# Shaping a minibinder for a nitrogen regulatory protein

How can a helical binder fit a surface that mixes greasy side chains, charges and exposed loop backbone? Covering the greasy parts displaces water, but polar groups buried along with them need new partners. That is the problem posed by this site on a nitrogen regulatory protein from Hyphomicrobiales.

Target sequence, possibly a single domain: MTDISQLIAPDAVLAGLKAMSKEQCLDLLARHAAAATGVASDVIATALKRREALGSTGIGNGIAMPHAPIDGLIAPFGLLACLAKPLPFDAVDGEPVDILCLILTPEAGQGQHLNALACVARRLQRPEIREAIRRARHPQDVHAALCES

Starting 92-residue minibinder: NEDEDEDEDEEEEEEEKFDKILKIFQQAEEAMKTNDPKEFVKLAPEALKRIEDAAKEFGFDPSQIKLFMNMYIDLVERFERKMKKEAKKAKQ

Predicted structure:
């Protein structure tokens, strides 16, 4: 789990995503995750919204890490999204979010959840990584910034 | 290159502190997996205490603290769901 590239595949990166609200953003992320995982979009969206209601997953510096356990998921799934415009997300520092890392985990093996969150957060806490992601114009450049030293 | 070795040792100590807190959350989750609520009741508050201790020592920034608070919320919510399921099964 310490290898982010195994969690977030190169084709699981969205650049220039447009979302007008937190709820719409979670719906958009759920639709893309559904296409990749085969789990129904409304199942994913409901899980993400339920978790977000317990406390914002906006961890500051323009970053949110929406996450939830998903019944029916076989392996952890990660997706990185860059928003075209920063979005209010009730983040800890009050700043809007432009980098989202979605993490879905199977109901069994919740330890994978904690490891995935920690792994991605450590990477995104580096300012040069955040800036490289924000400057990238193509999904493969975003993925390289996140996954490559 | 004594100065370089000391800097690397300090960075490794920070990583070890982070990993130790992460292991506390992992131990609490494993206790839920074995349906041991007494162990979970011990470990989940310990994780919160570790977050508070890190804030007092200024070893973690607000983003790291928020991450750990999210992990704590996840554990408590999971525990509450499991206890509700067990209570319903006991009544059936």
């Amino acid at each position: 789990m310490t290898d982010i590239s195994q969690l977030i595949a190169p084709d699981a990166v969205l650049a220039g995503l447009k979302a007008m609200s937190k709820e719409q953003c979670l719906d958009l992320l759920a639709r893309h995750a559904a296409a990749a995982t085969g789990v129904a979009s409304d199942v994913i969206a409901t899980a993400l919204k339920r978790r977000e209601a317990l406390g914002s997953t906006g961890i500051g510096n323009g970053i949110a890490m929406p996450h939830a356990p998903i019944d029916g998921l076989i392996a952890p799934f990660g997706l990185l999204a860059c928003l075209a415009k920063p979005l209010p997300f009730d983040a800890v520092d009050g700043e809007p979010v432009d980098i989202l890392c979605l993490i879905l985990t199977p109901e069994a093996g919740q330890g994978q959840h904690l490891n995935a969150l920690a792994c991605v957060a450590r990477r995104l806490q580096r300012p040069e990584i955040r800036e490289a992601i924000r400057r990238a114009r193509h999904p493969q450049d975003v993925h390289a910034a996140l996954c490559e030293s | 290159n004594e100065d370089e070795d000391e800097d690397e040792d300090e960075e490794e100590e920070e990583e070890e502190k982070f990993d130790k807190i992460l292991k506390i959350f992992q131990q609490a989750e494993e206790a839920m997996k074995t349906n041991d609520p007494k162990e979970f009741v011990k470990l989940a508050p310990e994780a919160l205490k570790r977050i508070e201790d890190a804030a007092k020592e200024f070893g973690f920034d607000p983003s790291q603290i928020k991450l750990f608070m999210n992990m704590y919320i996840d554990l408590v919510e999971r525990f509450e769901r499991k206890m509700k399921k067990e209570a319903k099964k006991a009544k059936q």

All structures and binding outcomes here are predicted, not measured.

The binder faces the site with helices 1 and 3. The target offers nonpolar L54, L114, L117 and A118, charged R50, R51 and E107, and a loop around S56. Each trial makes its swaps in the best design so far and is judged against it. Residues belong to the binder unless assigned to the target.

## Trial 1: E29N, S63T, K66F

How do these swaps change affinity?

Result: They are predicted to lower it sharply, leaving no reliable pose. E29, S63 and K66 had hydrogen-bonded to the backbone of target G111, I59 and S56, respectively. Phenylalanine cannot supply lysine's bond, though any of the swaps could be responsible.

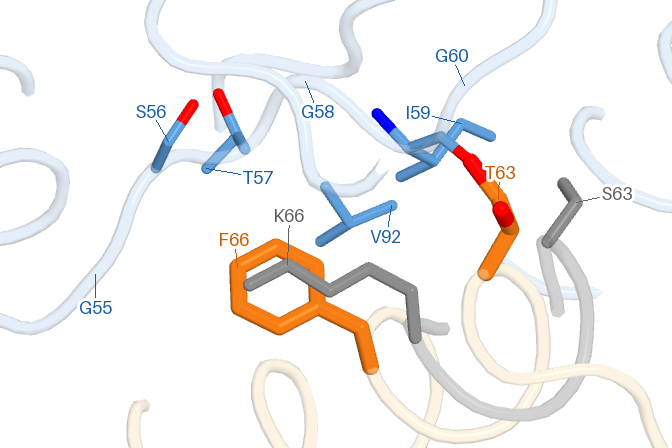
K66F and S63T near target S56, I59 and V92, with old side chains gray, new ones orange and target residues blue. Dashes in these pictures mark polar contacts in a single prediction; the discussion ignores those that don't recur across predictions.

## Trial 2: D74Q, E77D

Would this variant lose its grip?

Result: Yes, its predicted grip loosens greatly. On helix 3, D74 had formed a salt bridge with target R51 and hydrogen bonds with target H67 and H113, while E77 lay against target L54. The variant's placement is uncertain, but removing so well partnered a charge is a plausible cause.

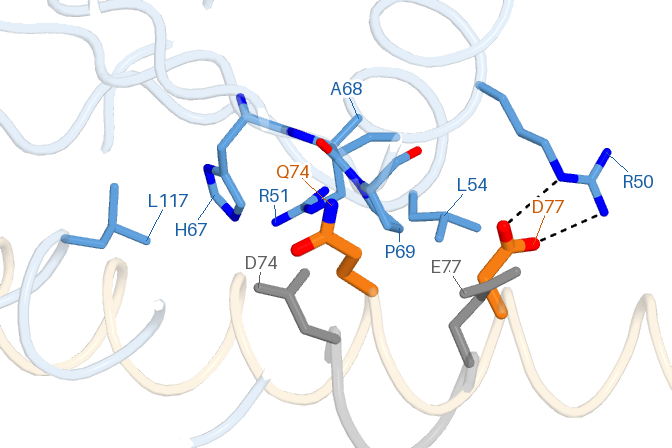
D74Q and E77D near target R50, R51, L54 and H67.

## Trial 3: E15Q, F18E, E29Q

Do these swaps improve or spoil binding?

Result: They tend to spoil it in the prediction, and no clear pose emerges. On helix 1, E15 had only grazed target R122, F18 had covered target A118 and R122, and E29 had met target Q110 and G111. Replacing a ring with a charge may sacrifice useful packing.

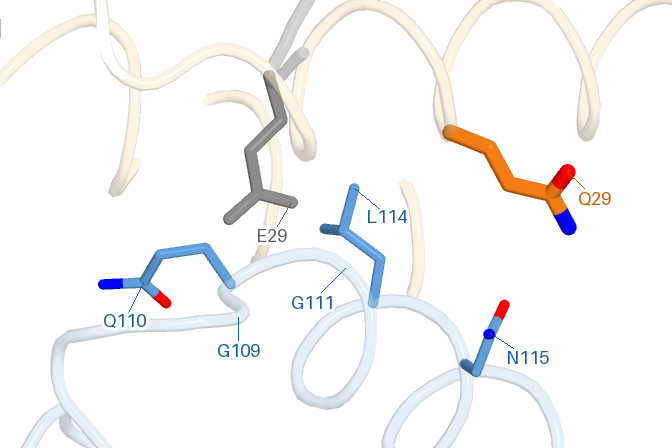
E29Q laid onto the earlier pose, near target Q110 and G111.

## Trial 4: K20I, E29N, Q64D

Does the binder now attach better?

Result: No, it is predicted to attach far less well, with no settled position. K20 had no lasting contact and Q64 only brushed target Q125. Shortening and neutralizing E29 may disturb its bond to target G111, but that swap is not tested alone.

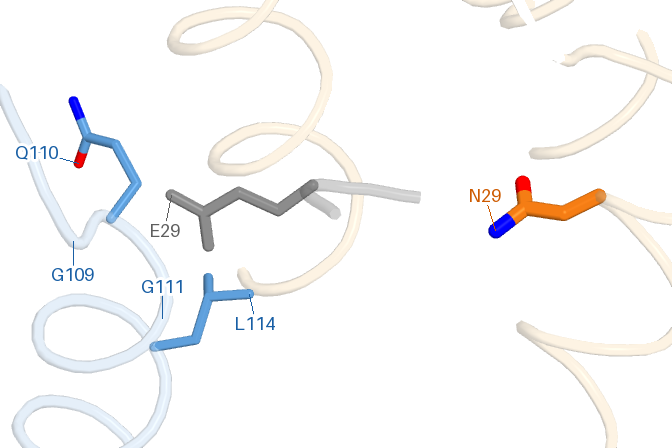
E29N laid onto the earlier pose, near target Q110, G111 and L114.

## Trial 5: E15D, Q26R, R81F

What happens to affinity?

Result: Computed affinity drops steeply, and the pose becomes uncertain. Besides shortening the peripheral E15, the swaps replace Q26, which hydrogen-bonded to target N115, and R81, which paired with target E107. Phenylalanine removes the repulsion from target R50 but also that salt bridge.

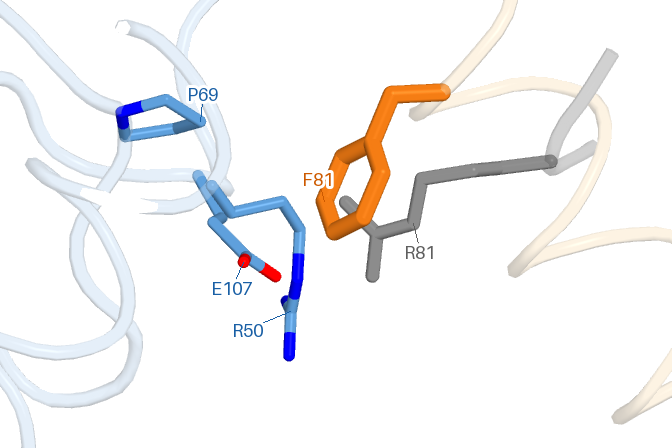
R81F near target R50, P69 and E107.

## Trial 6: F18E, E29D, S63N

Would the grip loosen?

Result: Yes, the modelled grip is much weaker, with no dependable pose. F18's ring disappears, and the side chains that bonded to the backbone of target G111 and I59 both change length. Their separate effects cannot be untangled.

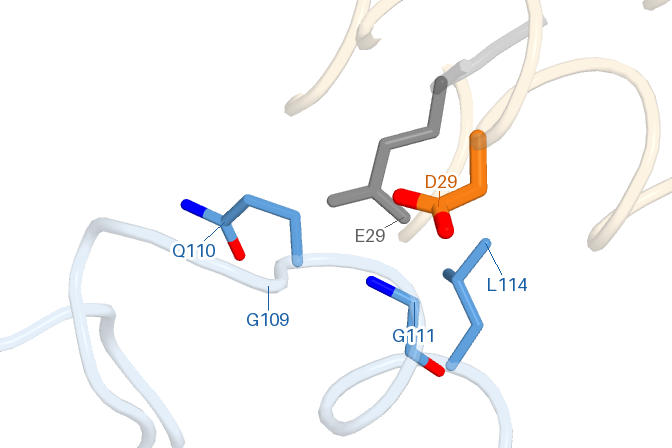
E29D laid onto the earlier pose, near target Q110, G111 and L114.

## Trial 7: F18I, R81D

Does this pair help or harm binding?

Result: It is predicted to harm it severely, leaving the placement unresolved. Isoleucine keeps position 18 greasy but changes its shape. Aspartate at 81 might suit target R50, yet could repel target E107, the arginine's former partner.

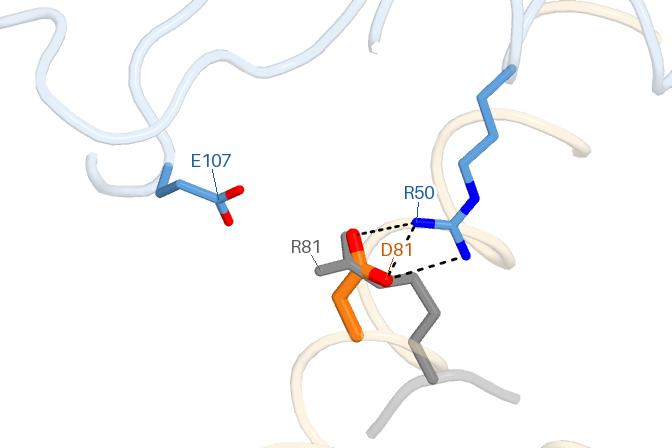
R81D near target R50 and E107.

## Trial 8: F18Q

Is attachment better after this swap?

Result: No, predicted attachment is weaker, and the pose is unclear. This lone swap shows that F18 matters in the starting design, probably because its ring covers target A118 and R122 better than a polar side chain can. The starting design remains the best so far.

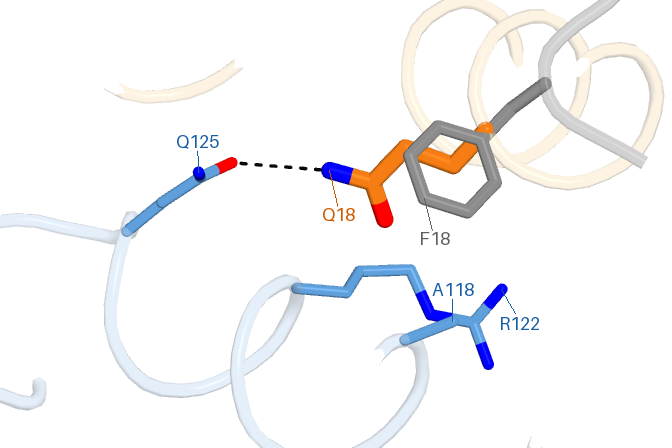
F18Q near target A118, R122 and Q125.

## Trial 9: K33Q

How does this swap affect affinity?

Result: It probably raises it, by prediction, and is carried forward. K33 on helix 1 had no steady contact, whereas neutral Q33 lightly touches target Q110 and G111. On helix 3, N70 gains a hydrogen bond to the backbone of target S56, so the benefit may be indirect.

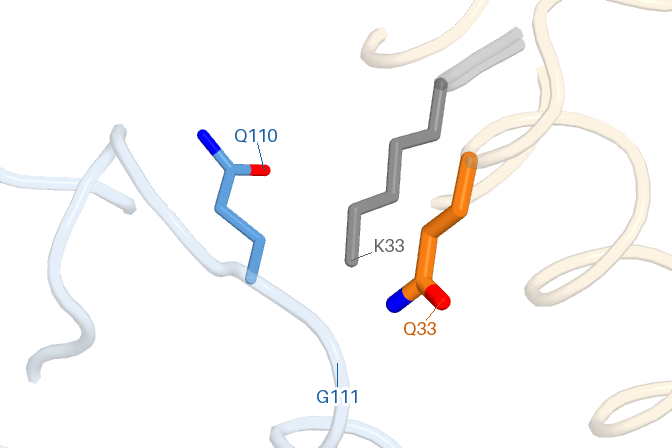
K33Q near target Q110 and G111.

## Trial 10: N70E, R78I

Would these swaps cost the binder its grip?

Result: Yes, the expected grip loosens dramatically, and no trustworthy pose remains. N70 had hydrogen-bonded to target R51 and S56, while R78 had bonded to target Q110 and rested on target H113. Neither new side chain normally donates a hydrogen bond, which may explain the loss.

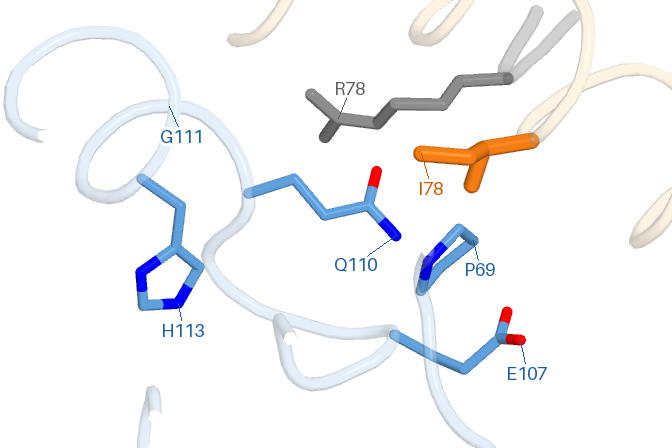
R78I near target E107, Q110 and H113.

## Trial 11: L22Y, P62I

Is binding improved or spoiled?

Result: It is badly spoiled in the model, with no convincing placement. L22 had rested on target A118, and P62 had skimmed target V92. Tyrosine may bury an unpartnered hydroxyl, or losing proline may alter helix 3.

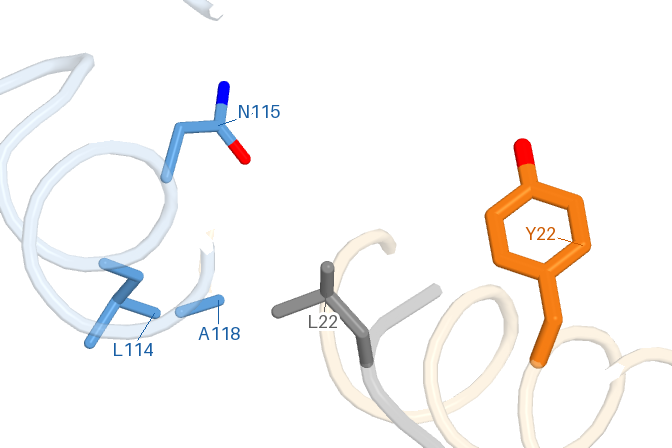
L22Y laid onto the earlier pose, near target L114, N115 and A118.

## Trial 12: F25L, E29D

Does the binder attach better than before?

Result: Yes, it is predicted to attach far better, and both swaps are kept. Like F25, L25 only grazes target L114. D29 touches target G111 and L114 more lightly than E29 did. F18 loses its packing, and D19 its salt bridge with target R122. These contacts do not explain the gain. E29D also appeared in trial 6, so a swap cannot be judged by its group's outcome alone.

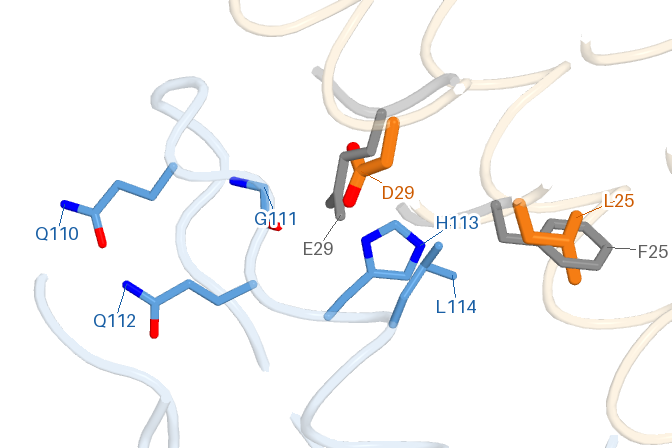
E29D and F25L near target Q110, G111 and L114.

## Trial 13: D29Y, K66Q, R81Y

Which way does affinity move?

Result: Predicted affinity falls a long way, and the binder shifts. Y29 settles against target Q110. Q66 still meets target V92 but loses target S56 and I59, and Y81 touches target E107 without a salt bridge. Hydrogen bonds from Q26, S63 and N70 also vanish. F18 and D19 regain their contacts, apparently too little to offset these losses.

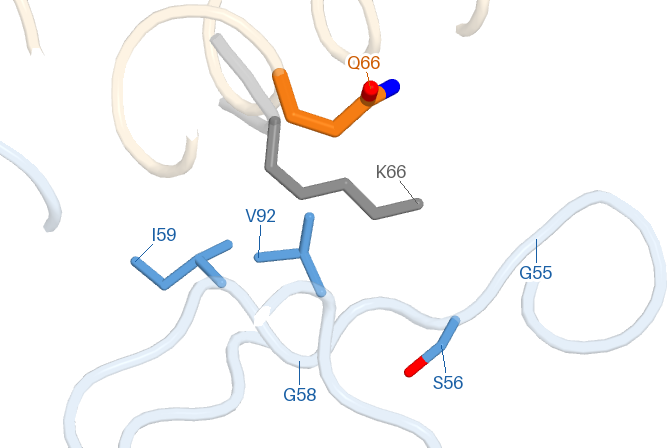
K66Q near target S56, I59 and V92.

## Trial 14: E77L, R81K

Would this variant's grip slacken?

Result: Yes, its computed grip loosens. L77 still lies against target L54, K81 keeps the salt bridge with target E107, and F18 and D19 return to target R122. The contacts offer no clear explanation, though removing an acid near the target's arginines may be costly.

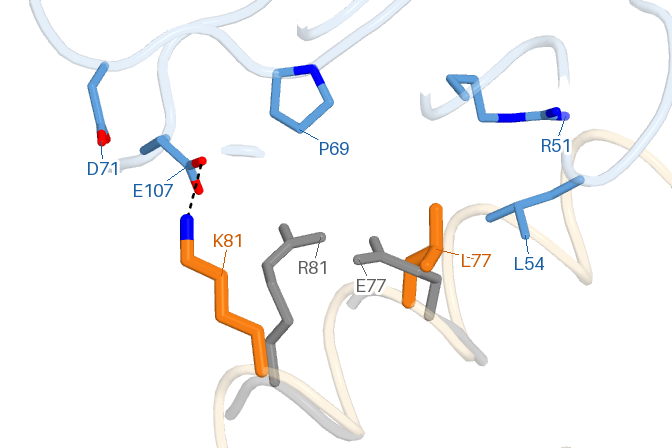
R81K and E77L near target R51, L54 and E107.

## Trial 15: E10A, L22F, E77D

Do these swaps strengthen or weaken binding?

Result: They tend to strengthen predicted binding, and all are kept. Position 10 makes no steady contact either way. L22 had only brushed target A118 and R122, whereas F22 packs against target L114 and A118. D77 stays against target L54 and adds a salt bridge to target R50, although R81 now sits near that like charge. Either new contact could help. The benefit here also makes D74Q the likelier culprit in trial 2.

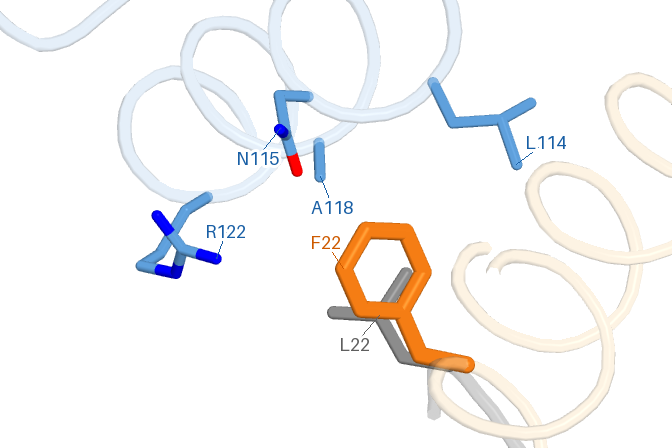
L22F near target L114, N115, A118 and R122.

## What this target wants

The best design overall carries E10A, L22F, F25L, E29D, K33Q and E77D. It has a confidently modelled interface and is predicted to bind far better than the start.

Its sequence: NEDEDEDEDAEEEEEEKFDKIFKILQQADEAMQTNDPKEFVKLAPEALKRIEDAAKEFGFDPSQIKLFMNMYIDLVDRFERKMKKEAKKAKQ

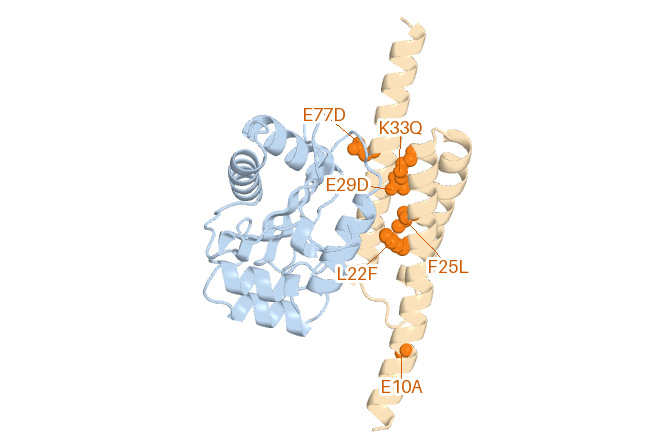
The final complex, with the target pale blue, the binder pale orange and side chains that differ from the start as orange spheres.

The predictions favor nonpolar side chains over the target's L114–A121 helix, supplied by F22, L67, M71 and L75, with I73 on target L54. They favor acids at 74 and 77 facing target R51 and R50, and arginine at 81 facing target E107.

Hydrogen bonds complete the modelled fit: Q26 to target N115, S63 and K66 to the target's loop backbone, S63 and Q64 to target Q125, and N70 to target R51. On helix 1, leucine at 25 with aspartate at 29 is favored, as is glutamine at 33.

The predictions argue against neutralizing D74, putting rings at 66 or 81, or removing hydrogen-bond donors at 70 and 78, although these warnings come from combined swaps. Glutamine at 18 is unfavorable on its own in the starting design, yet F18 is no longer a main contact in the final one, so each position needs judging in its current context.